# Substitutions in an antibody Fv against a chemokine interleukin-8-like domain-containing protein

The target is a chemokine interleukin-8-like domain-containing protein from Percomorphaceae.

Target sequence: MKATVGLLLLLLTVYCWAAGRKSVTPGECCFHFFTGRIPVNNIVSVTKTHSDCLEKGFVVHTAKGKRFCVGHSVTWAQDAFNKEQNSD

Starting heavy chain (HC) and light chain (LC), each numbered sequentially: VH: EVQLVESGGGVVQPGRSLRLSCAASGFTFSYFNMHWVRQAPGKGPEWVAVIWHDGSRTHSADSVKGRFTISRDNSFNTLYLQMNSLGPEDTAVYYCARQALTIDSSGRDPFIDFWGQGTLVTVSS VL: QSVLTQPPSVSGAPGQRVTISCTGSSSNIGAGLNVHWYQQLPGRAPKLLIFDDDFWASGVPDRFSGSKSGTSASLAITGLQTEDEAYYYCQSDDSSTGELVFGGGTKVTVL

In silico complex, binder last:
Amino acid sequence: MKATVGLLLLLLTVYCWAAGRKSVTPGECCFHFFTGRIPVNNIVSVTKTHSDCLEKGFVVHTAKGKRFCVGHSVTWAQDAFNKEQNSD
Amino acid sequence: EVQLVESGGGVVQPGRSLRLSCAASGFTFSYFNMHWVRQAPGKGPEWVAVIWHDGSRTHSADSVKGRFTISRDNSFNTLYLQMNSLGPEDTAVYYCARQALTIDSSGRDPFIDFWGQGTLVTVSS
Amino acid sequence: QSVLTQPPSVSGAPGQRVTISCTGSSSNIGAGLNVHWYQQLPGRAPKLLIFDDDFWASGVPDRFSGSKSGTSASLAITGLQTEDEAYYYCQSDDSSTGELVFGGGTKVTVL
């Protein structure tokens, strides 16, 4: 009985930790949006900010090793995001 | 609208001190590293100092190290430059400058995305 | 005695192409550090034009372009217009001092 309860508690704690890391891990949020323009050939990746973030936007990772927050309505970022989703 | 308004410039004698202020508005001041950059008449800009967004760290140019102190007050959205032991070589327009914000930047390859209009400091005898 | 070297002036007629060089050293541009460009119109504060070698600041038209190779960077202006008459400054970081370093500026004159 005691070993069975201890194993159950251990499994619950591992499950909660893994669930928080894999299924509920929050994505990045943006608090300031950059208004510049980045050439498409310098875009490594574009990801959306998490749906729970106060303001919607994109995280743009550039070939220069920097990441910028860009507003969700910015056309070049939307186009880059959509192209990435369709790429294989 | 982003604004950076410098004040406190003037004419001073060599060896004297001066304190510059920069009032920031139109953005969340406490998110941004801030710089002072100066420009002597007829010359290119010269970097003076940087202060981290939370005030935890500063770095100054060798040419002003030990004489100039950058500081900030995030509750009043104000950047400061205390300038001691001024000489003629310190004559310039002093700009308050906002460093562009990136997510994973530790300050690498910083650039200035907004400049104030500047305040003139003249050191003459 | 700017750390980055720029020509003091360049000129061109409207519609032409001009280029502005910015030459550094192995401790800045030659170390692979990014180059940024600022435009200073007469009587105005500097304004960001190009950042991270070839990215555009807000509102900057495509006729402005940046490039970098080795220890040098270049700003090109195509379709030159009278409102482009200004001083242009390059800026990089210096790995040996931890300071921002600037060019001495180039005056662009539109003939």
């Amino acid at each position: 009985m005691k070993a069975t309860v201890g194993l159950l508690l251990l499994l619950l704690t591992v499950y909660c930790w893994a669930a928080g890391r894999k299924s509920v891990t929050p994505g990045e949020c943006c608090f300031h949006f950059f208004t510049g323009r980045i050439p498409v050939n310098n875009i490594v990746s574009v990801t959306k900010t998490h749906s729970d973030c106060l303001e919607k936007g994109f995280v743009v990772h550039t070939a220069k090793g920097k990441r910028f927050c860009v507003g969700h309505s910015v056309t070049w970022a939307q186009d880059a995001f959509n192209k990435e989703q369709n790429s294989d | 609208e982003v604004q950076l308004v410098e004040s406190g410039g003037g004419v001073v004698q060599p060896g004297r001190s001066l304190r510059l202020s920069c009032a920031a508005s139109g953005f969340t001041f406490s998110y941004f590293n801030m710089h002072w950059v100066r420009q002597a008449p007829g010359k290119g800009p010269e970097w003076v100092a940087v202060i981290w967004h939370d005030g935890s760290r500063t770095h100054s140019a060798d040419s002003v190290k030990g004489r100039f102190t950058i500081s900030r007050d995030n509750s009043f959205n104000t950047l400061y430059l205390q300038m001691n032991s001024l000489g003629p070589e310190d004559t310039a327009v002093y700009y308050c400058a906002r460093q562009a914000l990136t997510i994973d930047s530790s300050g690498r390859d910083p650039f200035i995305d907004f400049w104030g209009q500047g305040t003139l400091v003249t050191v003459s005898s | 005695q700017s750390v980055l070297t720029q020509p003091p002036s360049v000129s061109g007629a409207p519609g032409q192409r001009v280029t502005i060089s910015c030459t550094g050293s192995s401790s800045n541009i030659g170390a692979g550090l990014n180059v940024h460009w600022y435009q200073q119109l007469p009587g105005r504060a500097p304004k960001l034009l190009i950042f991270d070698d070839d990215f555009w600041a807000s509102g900057v038209p495509d006729r402005f372009s940046g490039s970098k190779s080795g220890t040098s960077a270049s700003l090109a202006i195509t379709g030159l217009q009278t409102e482009d008459e200004a001083y242009y400054y390059c800026q990089s970081d210096d790995s040996s001092t931890g300071e921002l370093v600037f060019g001495g500026g180039t005056k662009v004159t539109v003939l």

All structures and binding outcomes here are computed predictions, not experimental findings.

## Round 1: HC Y31N/R108L

Problem: Will the target be bound less tightly in the model after HC Y31N/R108L?

Solution: Yes, predicted binding weakens, so the starting sequence remains the working design. HC Y31 rests against target F31, while HC R108 only grazes target K66. The variant cannot be placed reliably, so lost aromatic packing is only a possible cause.

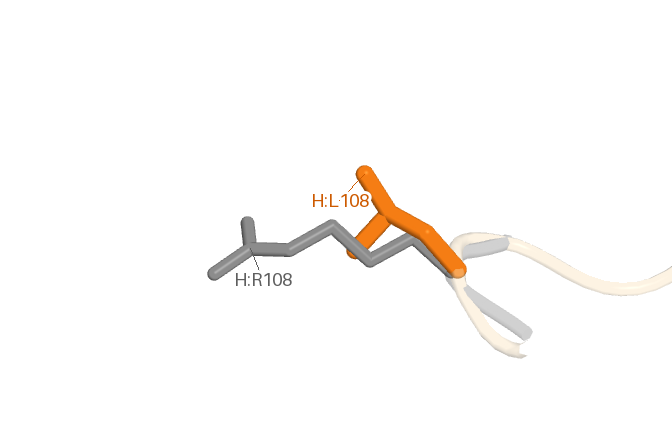
HC R108L overlaid on the earlier pose, with the old side chain gray and the new orange; target residues, blue elsewhere, are too distant to appear. Here and below, any dashes link polar atoms that lie close in one sampled model; only those that persist from model to model count as bonds in the text.

## Round 2: HC F111I and LC D53H

Problem: Would HC F111I with LC D53H be a step backward?

Solution: Yes, modelled binding worsens greatly, and both are discarded. HC F111 normally meets target F68, and LC D53 forms a salt bridge with target K64. No dependable pose emerges, but losing either the ring or the negative charge could be costly.

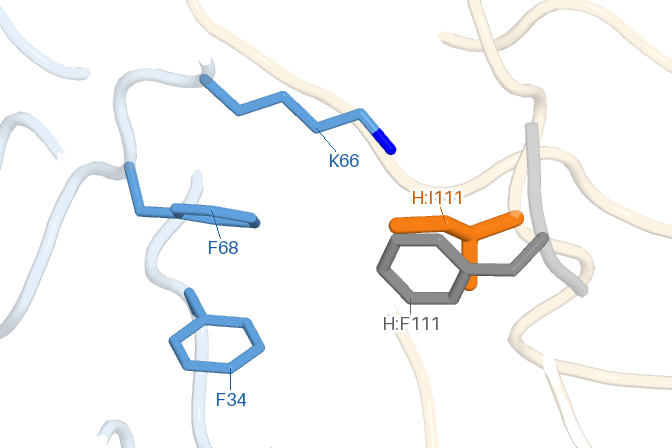
HC F111I with target F34, K66 and F68.

## Round 3: LC F55W/A57T

Problem: Describe how the LC F55W/A57T variant binds compared with the working design.

Solution: It is predicted to bind far more weakly and is dropped. LC F55 lies against target I38, P39, N42, T62 and K64, while LC A57 brushes target G36. Larger side chains may crowd this surface, though the variant's pose is uncertain.

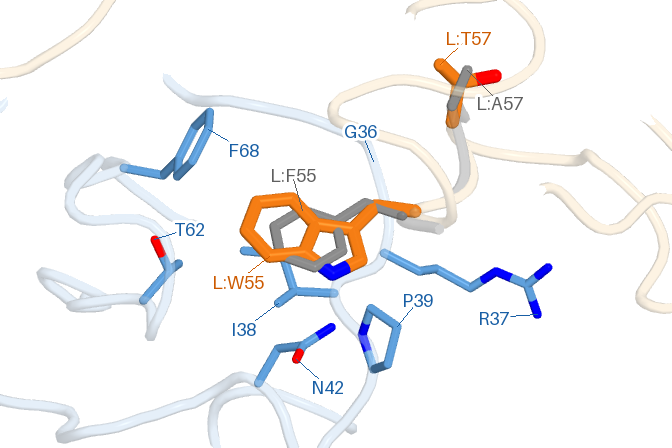
LC F55W/A57T with target G36 to P39, N42 and T62.

## Round 4: HC A100V/T102V

Problem: Would one anticipate a drop in predicted binding from HC A100V/T102V?

Solution: No, better binding is predicted, and both substitutions join the working design. HC A100 has no stable partner, whereas V100 reaches target F34. HC V102 keeps threonine's contact with target F68 and adds K66. HC F111 also gains target K66, and LC D52 gains target K64. Fuller nonpolar coverage of the target's phenylalanines probably helps, though neither valine is tested alone.

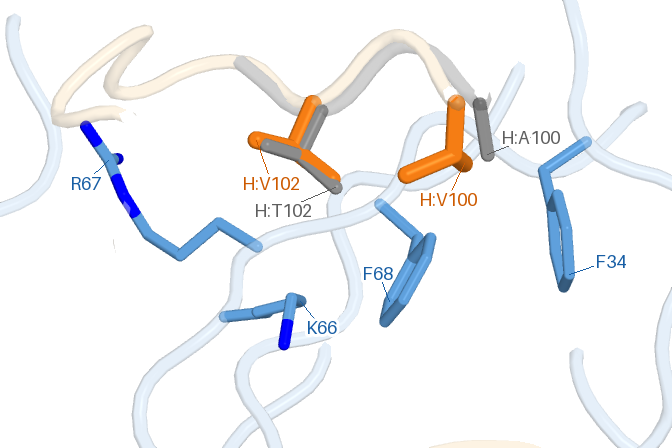
HC A100V/T102V with target F34, K66, R67 and F68.

## Round 5: HC L101I and LC F55W

Problem: Is the target predicted to be held less tightly after HC L101I with LC F55W?

Solution: Yes, far less tightly in the model, and neither is kept. HC I101 still touches target H32, and LC W55 retains phenylalanine's partners while adding a hydrogen bond to target N42. However, the pose shifts, and despite new contacts elsewhere, HC F111 loses target K66 and F68. Both variants containing LC W55 fare badly, which casts suspicion on its bulk without isolating it.

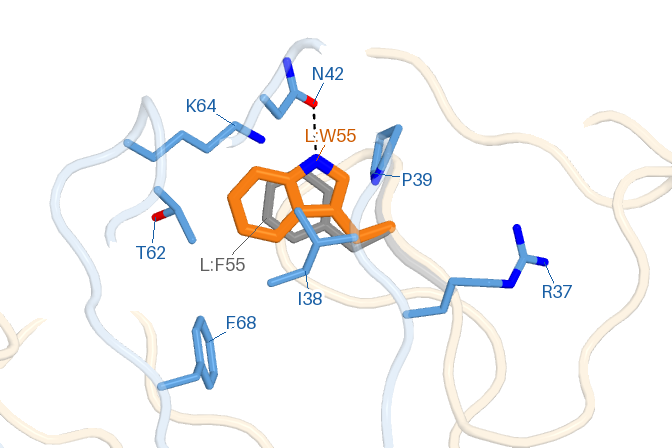
LC F55W with target I38, P39, N42 and K64, the old binder overlaid on the new pose.

## Round 6: HC I103L and LC N34D

Problem: Would HC I103L with LC N34D set this binder back?

Solution: No, the prediction is more like standing still, and the working design is unchanged. Like isoleucine, HC L103 contacts target V59, R67 and C69 and pairs its backbone with R67. LC D34 turns a glancing contact with target K66 into a salt bridge, while LC D52 loses target K64. The added charge brings no evident net benefit.

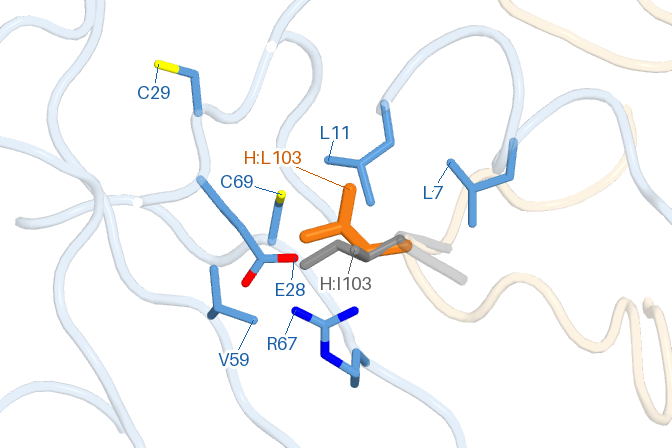
HC I103L with target V59, R67 and C69, the old binder overlaid on the new pose.

## Round 7: HC F32R/D104W

Problem: How does the HC F32R/D104W variant compare with the working design?

Solution: Its computed binding is weaker, so it is set aside. HC R32 gives up phenylalanine's contact with target H32, and HC Y31 loses target F31. HC D104, by now salt-bridged to target R67, becomes a tryptophan that touches target G20, H61, G65 and R67 and pairs backbones with R67. The added contacts apparently fail to repay the losses.

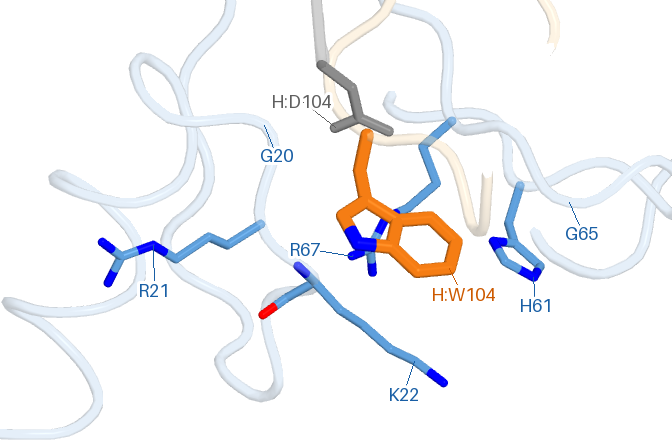
HC D104W with target G20, H61, G65 and R67.

## Round 8: HC Q99R/S105D

Problem: Would the HC Q99R/S105D variant be expected to bind less well?

Solution: No, better binding is expected, and both are carried forward. Neither position touches the target steadily before or after, so the contacts do not explain the gain.

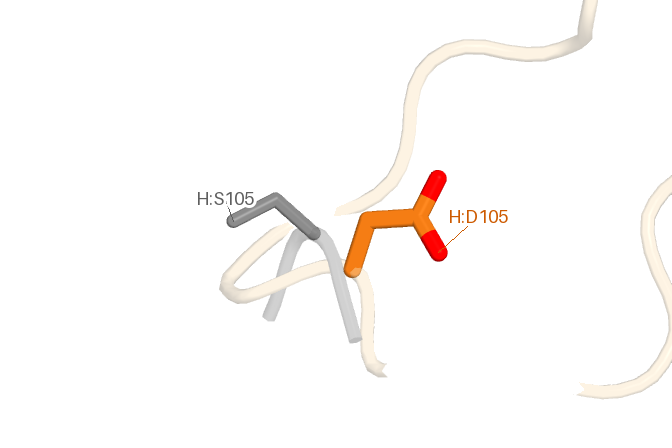
HC S105D, with no target residue near enough to draw.

## Round 9: HC F111V and LC F51Y

Problem: Will modelled binding loosen after HC F111V with LC F51Y?

Solution: Yes, it is predicted to loosen sharply, and the pair is rejected. Both original rings press against target F34 and F68, and HC F111 also meets target K66. Valine may leave a gap, and tyrosine may bury a hydroxyl unfavorably, but there is no trustworthy pose to check.

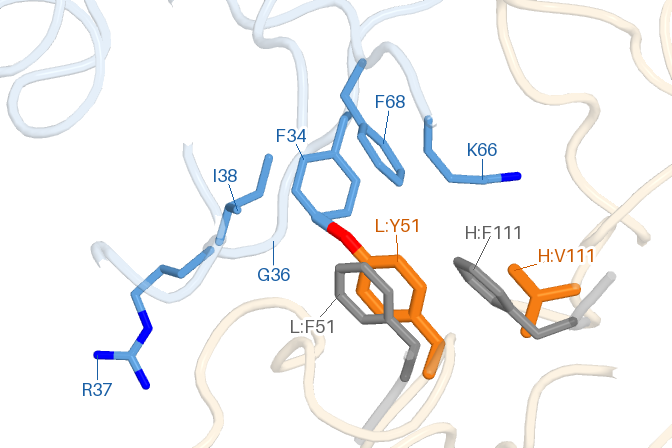
HC F111V and LC F51Y with target F34, I38, K66 and F68.

## Round 10: LC N34L/F55G

Problem: Would LC N34L/F55G be a step backward?

Solution: No, it is a predicted step forward, and both enter the working design. LC L34 settles against target K64, which asparagine only skims. LC G55 gives up the ring's broad packing and merely grazes target R37 and P39, but LC F51 gains target G36, R37 and I38. Removing bulk may let that ring sit closer. The gain comes even though LC D53 loses packing with target K64 and LC V60 loses its hydrogen bond to target R37.

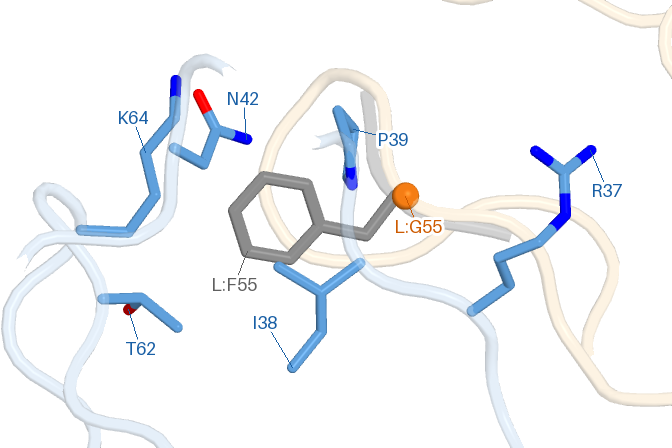
LC F55G with target R37, I38, P39 and N42.

## Round 11: LC D52N/D53A

Problem: Describe how the LC D52N/D53A variant binds relative to the working design.

Solution: It binds far more weakly in the model and is not retained. LC D52 and D53 form salt bridges with target K66 and K64, respectively. The new pose is unresolved, but neutralizing both partners of these lysines is a likely cause.

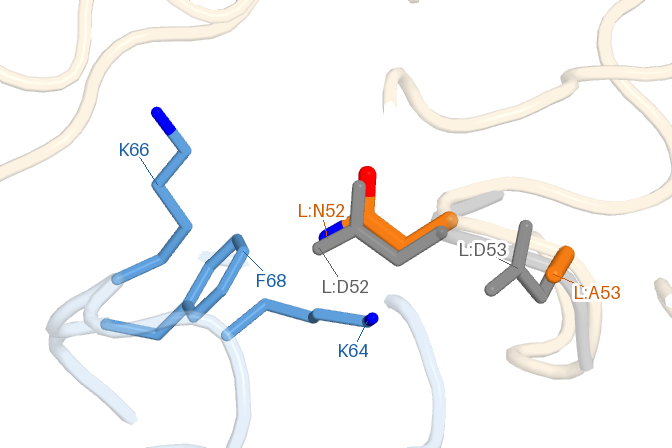
LC D52N/D53A with target K64, K66 and F68.

## Round 12: HC F32N and LC L34F

Problem: Would one anticipate poorer modelled binding from HC F32N with LC L34F?

Solution: Yes, predicted binding is much weaker, and the working design stands. HC N32 loses hold of target H32. LC F34 keeps target K64 and adds K66, but HC V102 and F111 both lose that K66 contact, and F111 also leaves target F68. The new ring may displace HC packing, although the loss at target H32 could matter too.

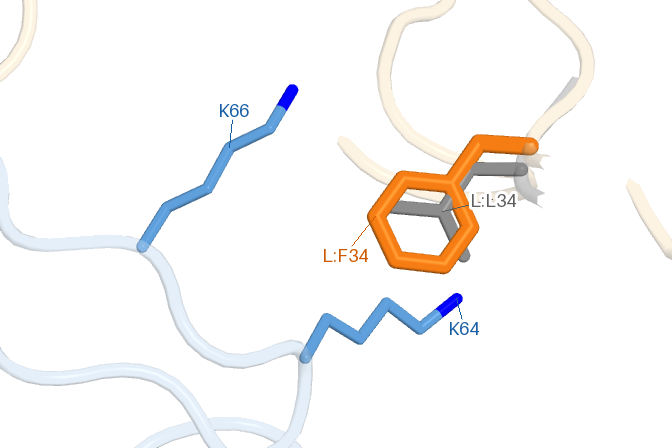
LC L34F with target K64 and K66.

## Round 13: LC G55L/A57S

Problem: Will the target be bound less tightly in the model after LC G55L/A57S?

Solution: Yes, less tightly by prediction, so neither stays. LC S57, like alanine, only brushes target G36. LC L55 packs against target P39 and N42, but LC F51 loses target G36, R37 and I38. This reverses its gains in round 10, supporting the idea that a bulky side chain at LC 55 holds F51 away.

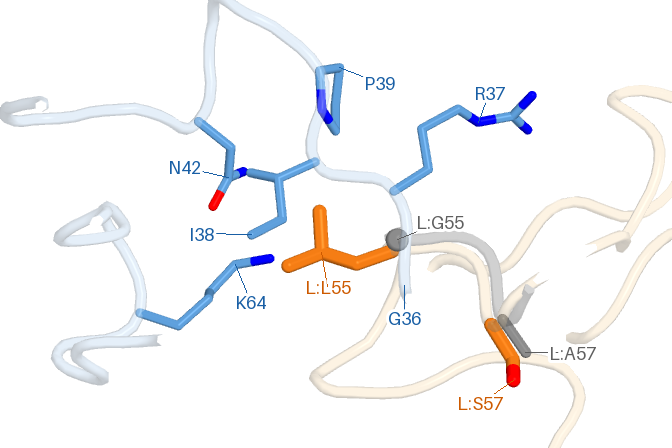
LC G55L/A57S with target G36 to P39 and N42.

## Round 14: HC D104V and LC L34A

Problem: Would HC D104V with LC L34A be a setback?

Solution: Yes, computed binding worsens greatly, and both are discarded. HC V104 loses the salt bridge and hardly reaches target R67. LC A34 still touches target K64, but that lysine now lies near the similarly charged LC K68. Lost attraction and new repulsion may both contribute.

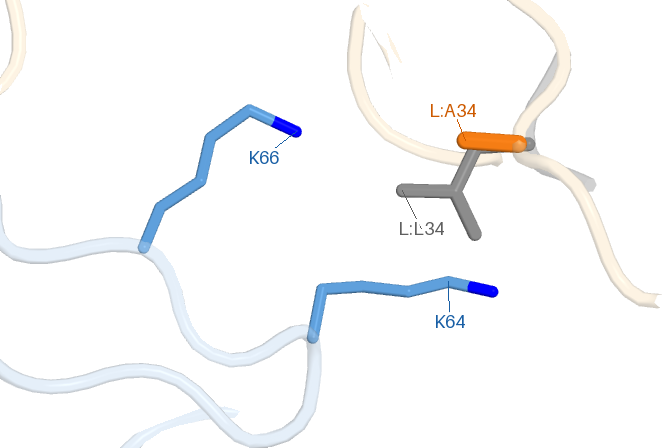
LC L34A with target K64 and K66.

## Round 15: HC F32L/F111M

Problem: Describe how the HC F32L/F111M variant binds compared with the working design.

Solution: Predicted binding is far weaker, and the variant is dropped. HC L32 keeps only a trace of the ring's contact with target H32. HC M111 retains target F34 but loses K66 and F68. Both replacements are hydrophobic, suggesting that aromatic shape matters at one or both sites.

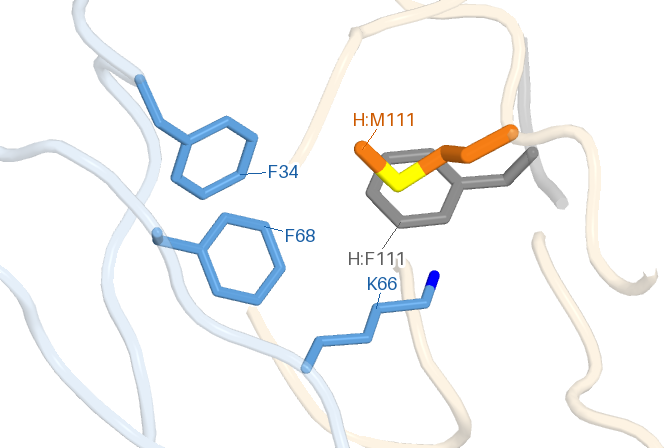
HC F111M with target F34, K66 and F68.

## Round 16: HC D109Y and LC F51L

Problem: Would one expect computed binding to decline after HC D109Y with LC F51L?

Solution: Yes, predicted binding is far weaker, and neither is adopted. HC D109 makes a backbone hydrogen bond to target K66, and LC F51 spans target F34, G36, R37, I38 and F68. Leucine probably cannot cover that surface, but with two changes and no reliable pose, the cause remains open.

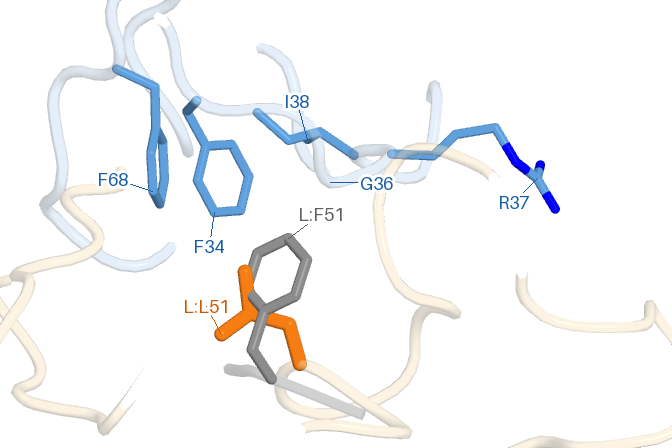
LC F51L overlaid on the earlier pose, with target F34, G36, R37, I38 and F68.

## What this target wants from a binder

The best design combines HC Q99R/A100V/T102V/S105D with LC N34L/F55G. It is predicted to bind far better than the start, with a confidently modelled interface.

Final sequence: VH: EVQLVESGGGVVQPGRSLRLSCAASGFTFSYFNMHWVRQAPGKGPEWVAVIWHDGSRTHSADSVKGRFTISRDNSFNTLYLQMNSLGPEDTAVYYCARRVLVIDDSGRDPFIDFWGQGTLVTVSS VL: QSVLTQPPSVSGAPGQRVTISCTGSSSNIGAGLLVHWYQQLPGRAPKLLIFDDDGWASGVPDRFSGSKSGTSASLAITGLQTEDEAYYYCQSDDSSTGELVFGGGTKVTVL

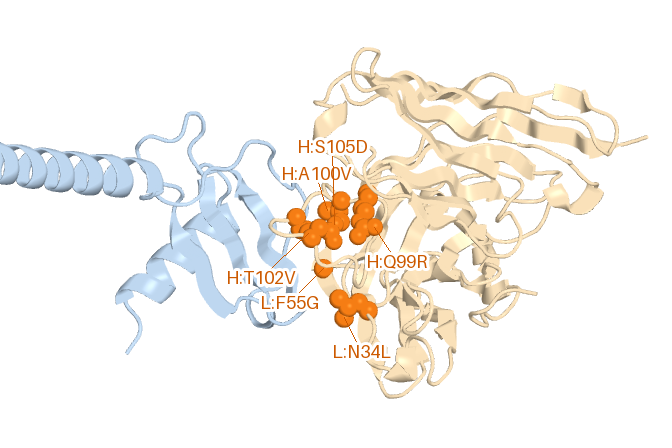
The final complex, with the target pale blue, the binder pale orange and side chains that differ from the start as orange spheres.

The predictions favor close hydrophobic coverage of target F34 and F68, using phenylalanines at HC 111 and LC 51 and valines at HC 100 and 102. They also favor aromatic rings at HC 31 and 32, facing target F31 and H32. At HC 103, either isoleucine or leucine appears to fit beside target V59 and C69.

Around this core, the models favor acids facing the target's basic residues: LC D52 for K66, LC D53 for K64, HC D104 for R67 and LC D62 for R37. Leucine at LC 34 with glycine at LC 55 is preferred. So is HC R99 with D105, for reasons the contacts leave unclear.

The predictions argue against bulk at LC 55, replacing the core rings and neutralizing the salt-bridging acids. Extra contacts seem of little use when they cost existing aromatic packing. Because every substitution comes in a pair, these single-position preferences remain inferences.